# Reading an antibody interface with a Methanoplanus cofactor biosynthesis protein

The target is a dinitrogenase iron-molybdenum cofactor biosynthesis protein from Methanoplanus, or possibly one domain of it.

Target sequence: MKVAVTSKGEDKDSVFEGRFGRTPYFLIFDTESDECKAVKNPYSEEASGVGPRAAQLLVDNSINKVITGNVGGNAASALQMAGIEVVLDRDGGSAGEVYNRNKA

The binder is an antibody Fv, which starts as: VH: QVQLQQSGTELKKPGASVKISCKATGYDFTRRYMEWIKQRPGHGLEWIGEINLYDGDTNYNENFKGKATFTANTSSNTVYMQLSSLTSEDSAVYYCARPTRHGNGMYWGQGTLVTVSA VL: DIVMTQSQKFMSTSVGDRVSVTCKASQNNINYLAWYQEKPGQSPKTLIYSASNRFSGVPDRFTGSASGTDFTLTITNVQSEDLAEYFCQQLHDWTSTFGGGTKLEIK

Predicted complex (target, then binder):
């Protein structure tokens, strides 16, 4: 399955981003291979609607689960409607660390 | 074991500032979040905000923007919160707390009493 | 912001009783809710995370449950050391918020 982690940069050693809609990147991990690729979030700097638009980006990339630190109400509703599981991680670290401790 | 040791009681006059410290041991402080919580009798608990020690990024509760400022000294495993322009409404016990992947507030400091009086 | 309401500020019970502390969210939550215990003179301690999971070292007489926007902390076989204030906290919203607290008195 495909798991997205909100990240400040393009690789797994990048700092985990705690914000969902404003994240610069989603790192998409394949849970069978543990390989990841970066997807830029083009909506991160827009004035409004960032949460639901980021959720649509995950739908378009066939994401099953997103690991992030915080999700606003509109984004949470959009993710629920899309059937994307939300896992909140408050410990932080690198995006790779966050993926590894939450990938089950 | 995780331990969070806060600085001692502060007595301040209105208009002053105060800086509270929180020293962390027992985990990899430099790659994690630290959060701050205000407790005022009769007003319950308020989340002030958090600092990501990995890159210094901060997130503040809107109600505390301009009031609270977080900093850290990673070489001494210490986080600081400064409160500016103190009023009597700032009189409270302040806690630092470490979240884990399971949620906020899993480990708490012992609290720092700040009293603001003329 | 999600508002967390603990409608009962005070509850009184006896050793051996069963008591339930309730917390209601102003909107749906993805069950990222915690319960804390604050004993007199002590800092808060985590009892429950993710609505129903006990934190390490918490006795099994403490249980958490959720139904929609209603969250419940149940204490069975209440002990004298359970004298405390109990808070819920939602962890889903960017500004994490607490319930107003419920003080439990033991007769």
């Amino acid at each position: 399955m495909k798991v997205a982690v909100t990240s400040k940069g393009e690789d797994k050693d990048s700092v985990f981003e705690g914000r969902f809609g404003r994240t610069p990147y989603f790192l998409i991990f394949d849970t069978e291979s543990d390989e990841c690729k970066a997807v830029k979030n083009p909506y991160s700097e827009e004035a409004s609607g960032v949460g639901p638009r980021a959720a649509q980006l995950l739908v378009d990339n066939s994401i099953n689960k997103v690991i992030t630190g915080n999700v606003g109400g509109n984004a949470a509703s959009a993710l629920q409607m899309a059937g994307i599981e939300v896992v909140l991680d408050r410990d932080g670290g690198s995006a790779g660390e966050v993926y590894n401790r939450n990938k089950a | 074991q995780v331990q969070l040791q806060q600085s001692g009681t502060e007595l301040k006059k209105p208009g002053a500032s105060v800086k509270i410290s929180c020293k962390a041991t027992g985990y990899d402080f430099t790659r994690r979040y630290m959060e701050w919580i205000k407790q005022r009798p009769g007003h319950g608990l308020e989340w002030i905000g958090e600092i990501n020690l990995y890159d210094g990024d901060t997130n503040y509760n809107e109600n505390f923007k301009g009031k609270a400022t977080f900093t850290a000294n990673t070489s001494s495993n210490t986080v600081y919160m400064q409160l500016s322009s103190l009023t009597s409404e700032d009189s409270a016990v302040y806690y630092c707390a470490r979240p884990t992947r399971h949620g906020n507030g899993m480990y708490w400091g012992q609290g720092t009493l700040v009293t603001v009086s003329a | 912001d999600i508002v967390m309401t603990q409608s009962q500020k005070f509850m009184s019970t006896s050793v051996g009783d069963r008591v339930s502390v309730t917390c209601k969210a102003s909107q749906n939550n993805i069950n990222y809710l915690a319960w804390y215990q604050e004993k007199p003179g002590q800092s808060p301690k985590t009892l429950i995370y993710s609505a129903s999971n006990r934190f390490s070292g918490v006795p099994d007489r403490f249980t958490g449950s959720a139904s929609g926007t209603d969250f419940t902390l149940t204490i069975t076989n209440v002990q004298s050391e359970d004298l405390a204030e109990y808070f819920c906290q939602q962890l889903h919203d960017w500004t994490s918020t607490f319930g107003g607290g419920t003080k439990l008195e033991i007769k």

Numbering runs sequentially along each chain, not by an antibody scheme. The site includes the target loop R90–G93, with L88 on a strand and E97 and R101 on a helix. Other target loops supply K8, V15–R19 and N70–G72. All structures and binding effects described here are computed, not measured in a laboratory. Each variant is built on the working design, the best one so far.

## The heavy loops and their light-chain neighbors

The first variant is heavy Y54N/D55I/R101K. Heavy Y54 rests against target V15, G93 and S94, heavy D55 forms a salt bridge with target K8, and heavy R101 lies against the target's own R101. With these changes, binding is expected to fall sharply. No reliable pose emerges, so the lost charge pair is only a possible cause.

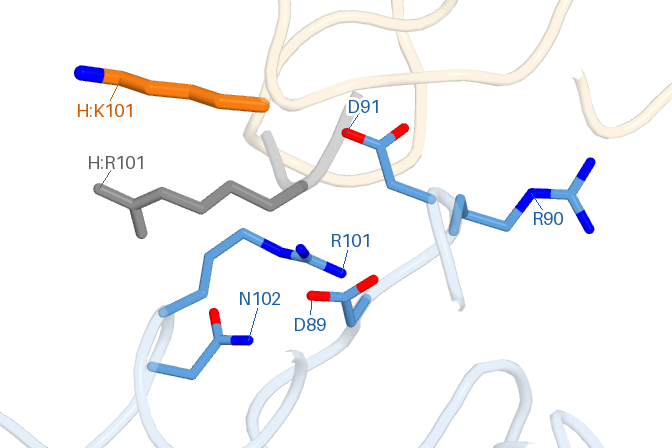
Heavy R101K near target D91 and R101, with the old side chain gray, the new one orange and target residues blue. The close-ups each come from a single predicted structure, whose polar contacts are dashed; the discussion ignores those that don't recur across predictions.

Next comes heavy N52V/R101N with light W94H. Heavy N52 grazes target K8, V15 and F16, while light W94 lies against target R19 and hydrogen-bonds through its backbone to target N70. Carrying these changes, the binder is predicted to attach far less firmly. Its placement is uncertain, and the changes cannot be judged separately.

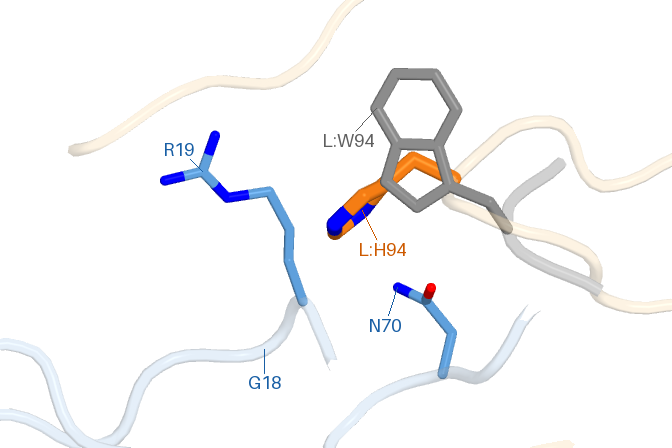
Light W94H beside target G18, R19 and N70.

Heavy Y33K/P99I with light D93N alters a ring against target D91 and G92, a proline against target R90, and an aspartate skimming target N70 and V71. The prediction is a large regression, with no dependable pose. Losing the ring's surface or the proline's rigidity could unsettle the fit.

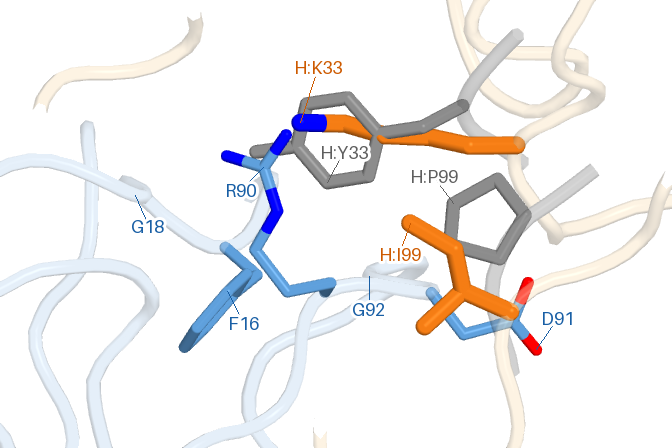
Heavy Y33K/P99I near target R90, D91 and G92.

Heavy R32Y with light I30M/Y32N replaces an arginine salt-bridged to target D91. Light Y32 leans on target L88, and light I30 has no lasting contact. Binding is expected to decrease greatly. The complex is too uncertain to read, but neutral tyrosine cannot offer an aspartate the same charge attraction.

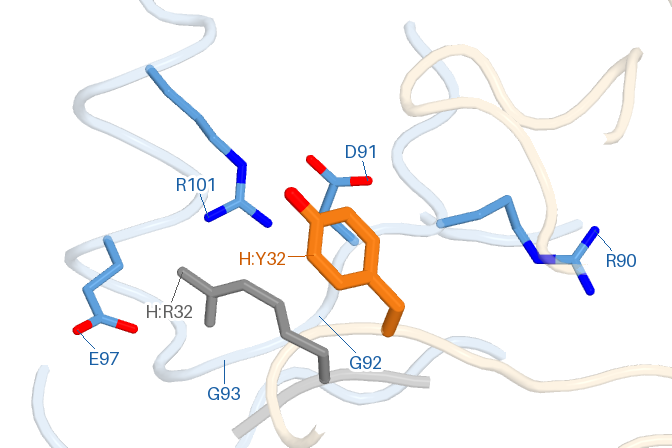
Heavy R32Y near target D91, G92 and E97.

In heavy D55Y with light I30V/L91R, the partner of target K8 changes again, as does a leucine brushing target L88 and R90. This binder is predicted to hold much less firmly and finds no convincing pose. Losing the acid and adding positive charge near target R90 are both plausible costs.

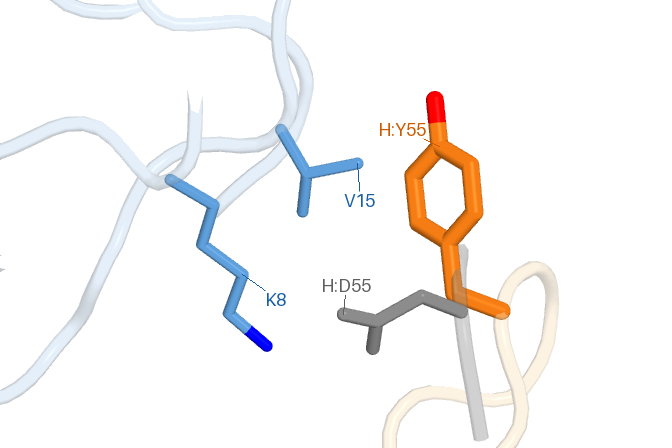
Heavy D55Y by target K8 and V15, with the variant laid onto the earlier design's pose.

Heavy R32Y/Y54A with light L91A replaces the arginine at target D91, the ring over target V15 and the leucine near target L88. The computed result is a steep step down, without a trustworthy structure. Heavy R32Y has now appeared in two losses, which makes it a suspect.

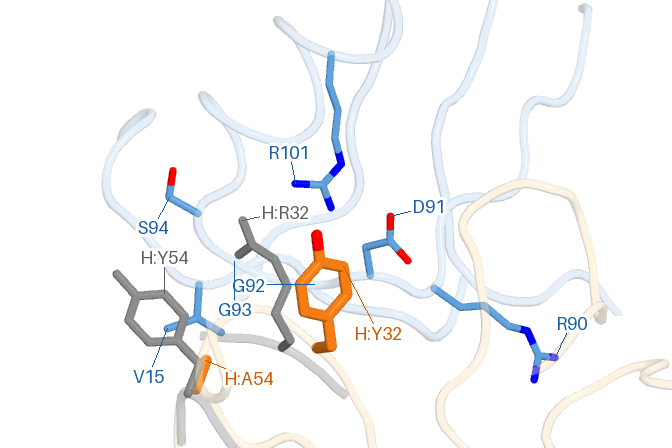
Heavy R32Y/Y54A near target V15, D91 and G93.

Heavy R31K/R32Y with light L91A/W94L revisits the contacts at target D91 and N70, and also changes heavy R31, which pairs with target E97 and bonds backbone to backbone with target G93. Expected binding drops far below the working design. No clear pose results, though the recurrence of heavy R32Y again suggests a cause.

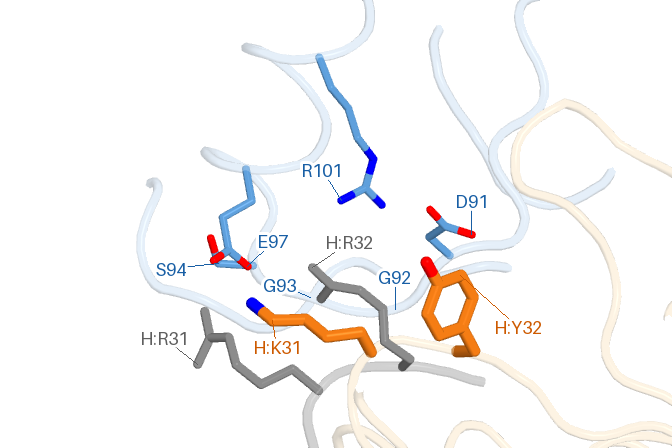
Heavy R31K/R32Y near target D91, G93 and E97.

Heavy R32Q/N52W/R101E/N104Q replaces the arginines facing target D91 and R101, an asparagine near target V15, and another that hydrogen-bonds to target R90. The binder is modelled as attaching far more weakly, with no settled placement. Shedding so much positive charge probably suits the acidic target D91 poorly. The starting sequence is still the working design.

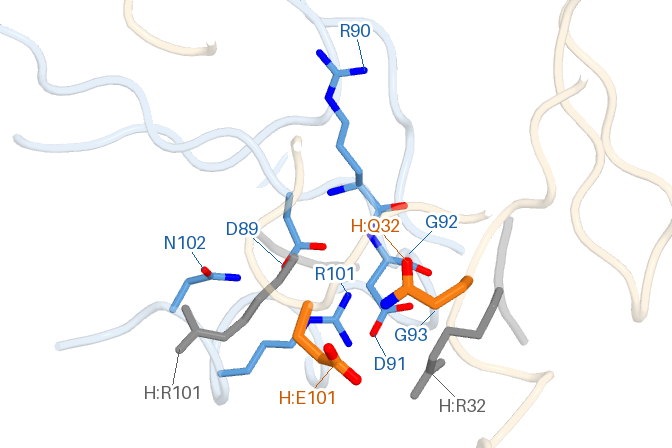
Heavy R32Q/R101E near target D89, D91 and R101, with the variant laid onto the earlier design's pose.

## Light CDR3 and heavy CDR2

Heavy Y54A with light H92N/W94L removes aromatic rings that lie against target V15, L88 and R19/N70, respectively. The prediction is an improvement, and this becomes the working design.

Light N92 now hydrogen-bonds with target N70 and the backbones of V71 and G72, and nestles against target G72 and G73. Heavy A54 and light L94 make only glancing contact. Glycines leave backbone accessible, which plausibly suits a small polar residue, although no change is isolated here. Both heavy Y54A and light W94L appeared in earlier losses, so a losing combination does not condemn each member.

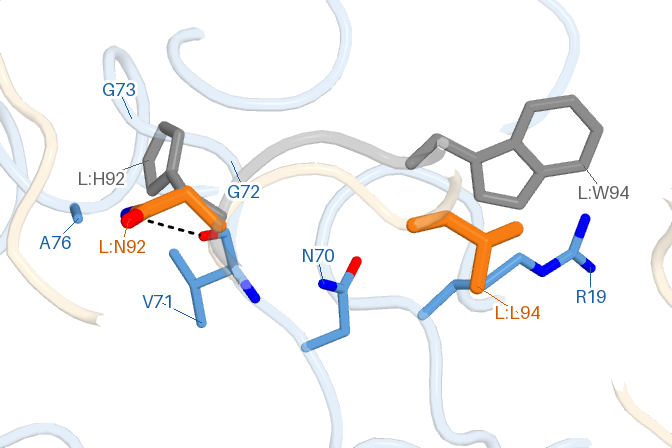
Light H92N/W94L near target N70, V71 and G72, with the old binder laid onto the new pose.

Heavy D55W, alone, replaces the aspartate that pairs with target K8 and touches V15. Binding is expected to weaken greatly, and no reliable pose remains. This time the cost belongs to one change. With isoleucine and tyrosine also in losing variants, the likely need is a small acid beside the lysine.

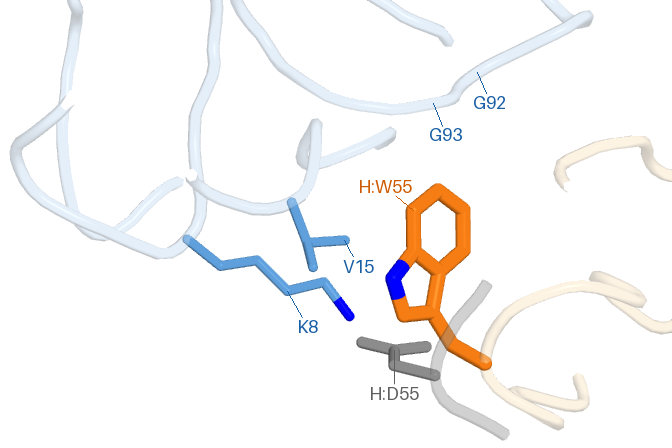
Heavy D55W beside target K8 and V15.

## The CDR1 loops

Heavy T100L with light N31Q/Y32N changes residues that graze target R90 and A76, plus the tyrosine on target L88. So altered, the binder is predicted to attach less firmly, and the variant is set aside. Light N32 still meets target L88, light Q31 brushes target Q80, and light N29 gains a hydrogen bond to target S77. Light N92 loses its close fit against target G72, which may outweigh that gain.

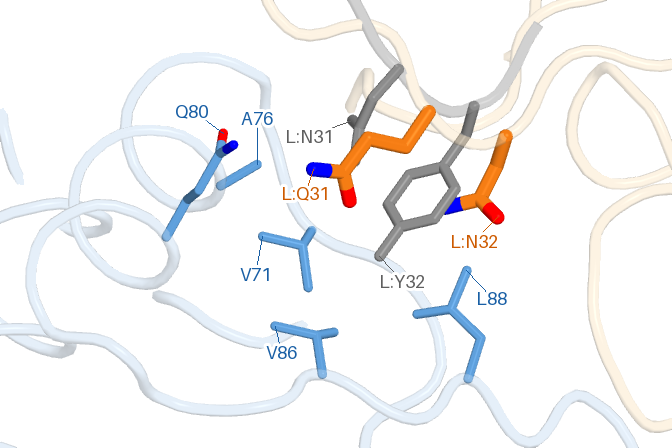
Light N31Q/Y32N near target A76, Q80 and L88.

Heavy R31K with light N31Q/Y32N/T95P repeats that light pair in different company. Heavy R31 holds target G93 and E97, while light T95 has no stable contact. The computed outcome is an improvement, and all four changes are kept.

Heavy K31 preserves the arginine's contacts, light Q31 hydrogen-bonds to the backbone of target V86, and light N32 only skims target L88. Heavy R32 and Y33 gain contact with target G92, although heavy R101 loses its backbone bond to target R90. Light P95 stays off the target and might help by shaping its loop, but the credit cannot be divided.

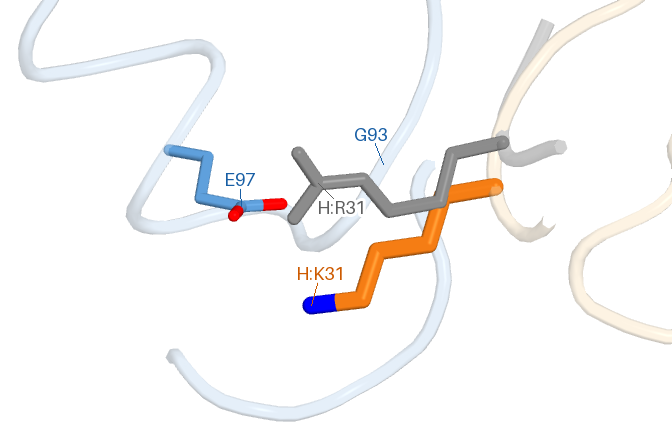
Heavy R31K with target G93 and E97.

## Heavy CDR3 and the positions behind the interface

In heavy L53A/T100L/N104G, heavy T100 brushes target D91, and the other two residues have no steady contact in the working design. Binding is expected to decline steeply, so the variant is dropped. Heavy L100 grazes target R90 and light N32 settles against target L88, but heavy R32 and Y33 lose their hold on target G92. Heavy L53 may support the neighboring loop from behind.

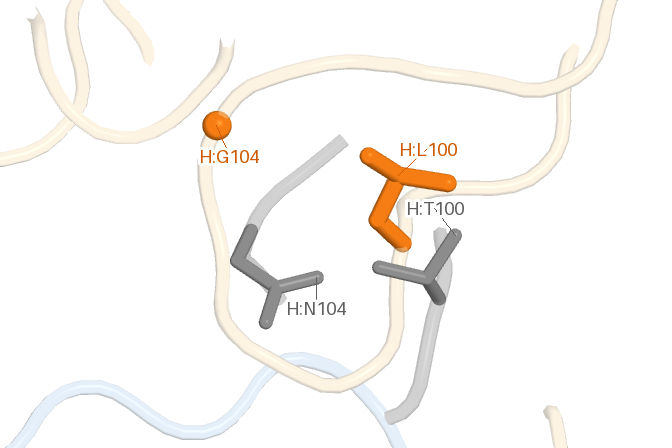
Heavy T100L/N104G, with no target residue close enough to draw.

Heavy F29I changes a residue with no lasting target contact. Carrying it, the binder is predicted to attach more firmly, and the change joins the working design. Isoleucine makes no steady contact either, so the contacts do not explain the gain.

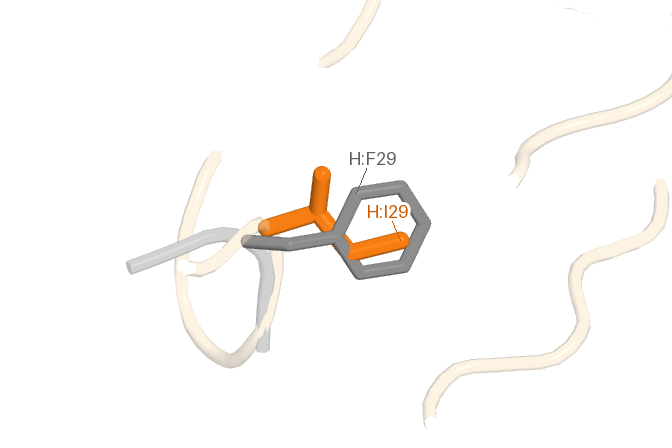
Heavy F29I, with no target residue within drawing range.

Heavy T100L/N104G with light L91A changes two heavy residues now clear of the target and a light leucine now pressed against target R90. The prediction is a step up, and the changes are carried forward.

Heavy L100 only brushes target R90, and heavy G104 and light A91 make no steady contact. Heavy R101 regains its backbone bond to target R90 and lies against target R101, while heavy R32 loses its salt bridge to target D91 and heavy Y33 leaves target G92. Trimming side chains may let heavy CDR3 settle around target R90. The heavy pair lost alongside heavy L53A, so context appears to matter.

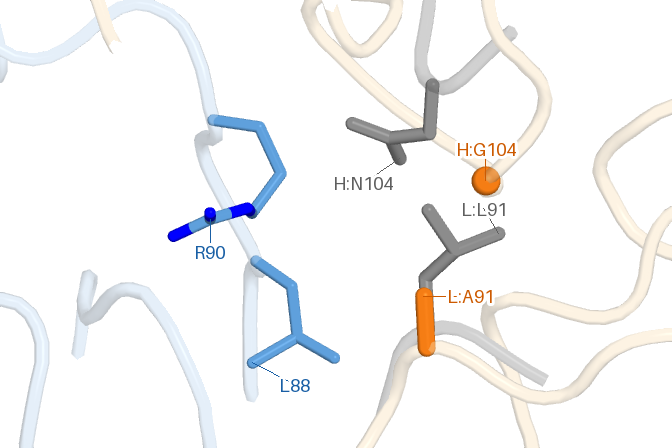
Light L91A and heavy N104G near target L88 and R90.

Heavy D55G/L100I/R101L replaces the acid at target K8, the leucine grazing target R90, and an arginine now salt-bridged to target D91. Expected binding falls far below the working design, which is retained. There is no dependable pose, but removing charge partners for both target K8 and D91 is a likely reason.

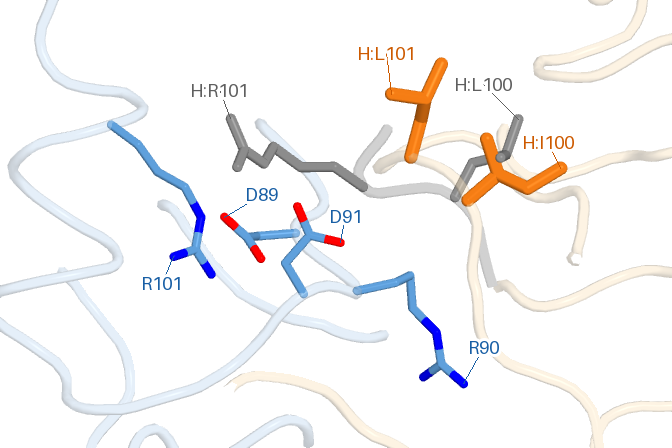
Heavy L100I/R101L near target R90, D91 and R101.

## The whole interface

The best design carries heavy F29I/R31K/Y54A/T100L/N104G and light N31Q/Y32N/L91A/H92N/W94L/T95P. It is predicted to bind far better than the start, with a confidently modelled interface.

Final sequence: VH: QVQLQQSGTELKKPGASVKISCKATGYDITKRYMEWIKQRPGHGLEWIGEINLADGDTNYNENFKGKATFTANTSSNTVYMQLSSLTSEDSAVYYCARPLRHGGGMYWGQGTLVTVSA VL: DIVMTQSQKFMSTSVGDRVSVTCKASQNNIQNLAWYQEKPGQSPKTLIYSASNRFSGVPDRFTGSASGTDFTLTITNVQSEDLAEYFCQQANDLPSTFGGGTKLEIK

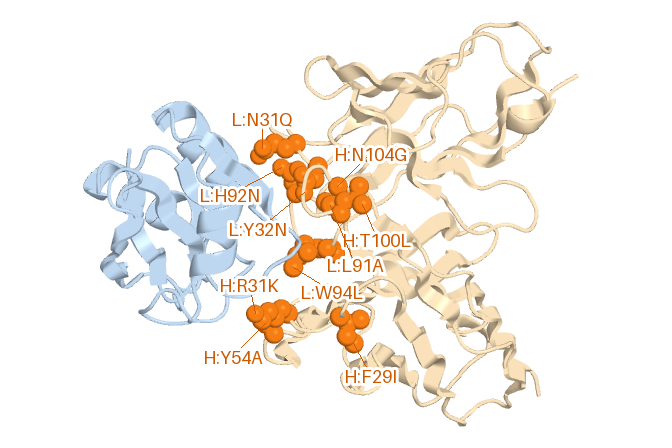
The final complex, with the target pale blue, the binder pale orange and side chains that differ from the start as orange spheres.

The predictions favor matched charges around the target's R90–G93 loop. Heavy E35 and E50 pair with target R90, while heavy Y33 and P99 lie against it. Heavy R98 and R101 pair with target D91, and heavy R32 bonds to its backbone. Heavy position 31 suits either lysine or arginine opposite target E97, and the acids heavy D55 and D57 meet target K8.

On the light chain, the predictions favor modest polar residues that reach target backbone, with light Q31 at target V86 and light N92 at target V71. Large aromatics appear dispensable at heavy 54 and light 32 and 94, given suitable accompanying changes.

They argue most directly against replacing heavy D55 with a bulky, uncharged residue. Every variant that replaces heavy R32 or R101 also fares badly, as do those altering heavy Y33, P99 or L53, though none of these is tested alone.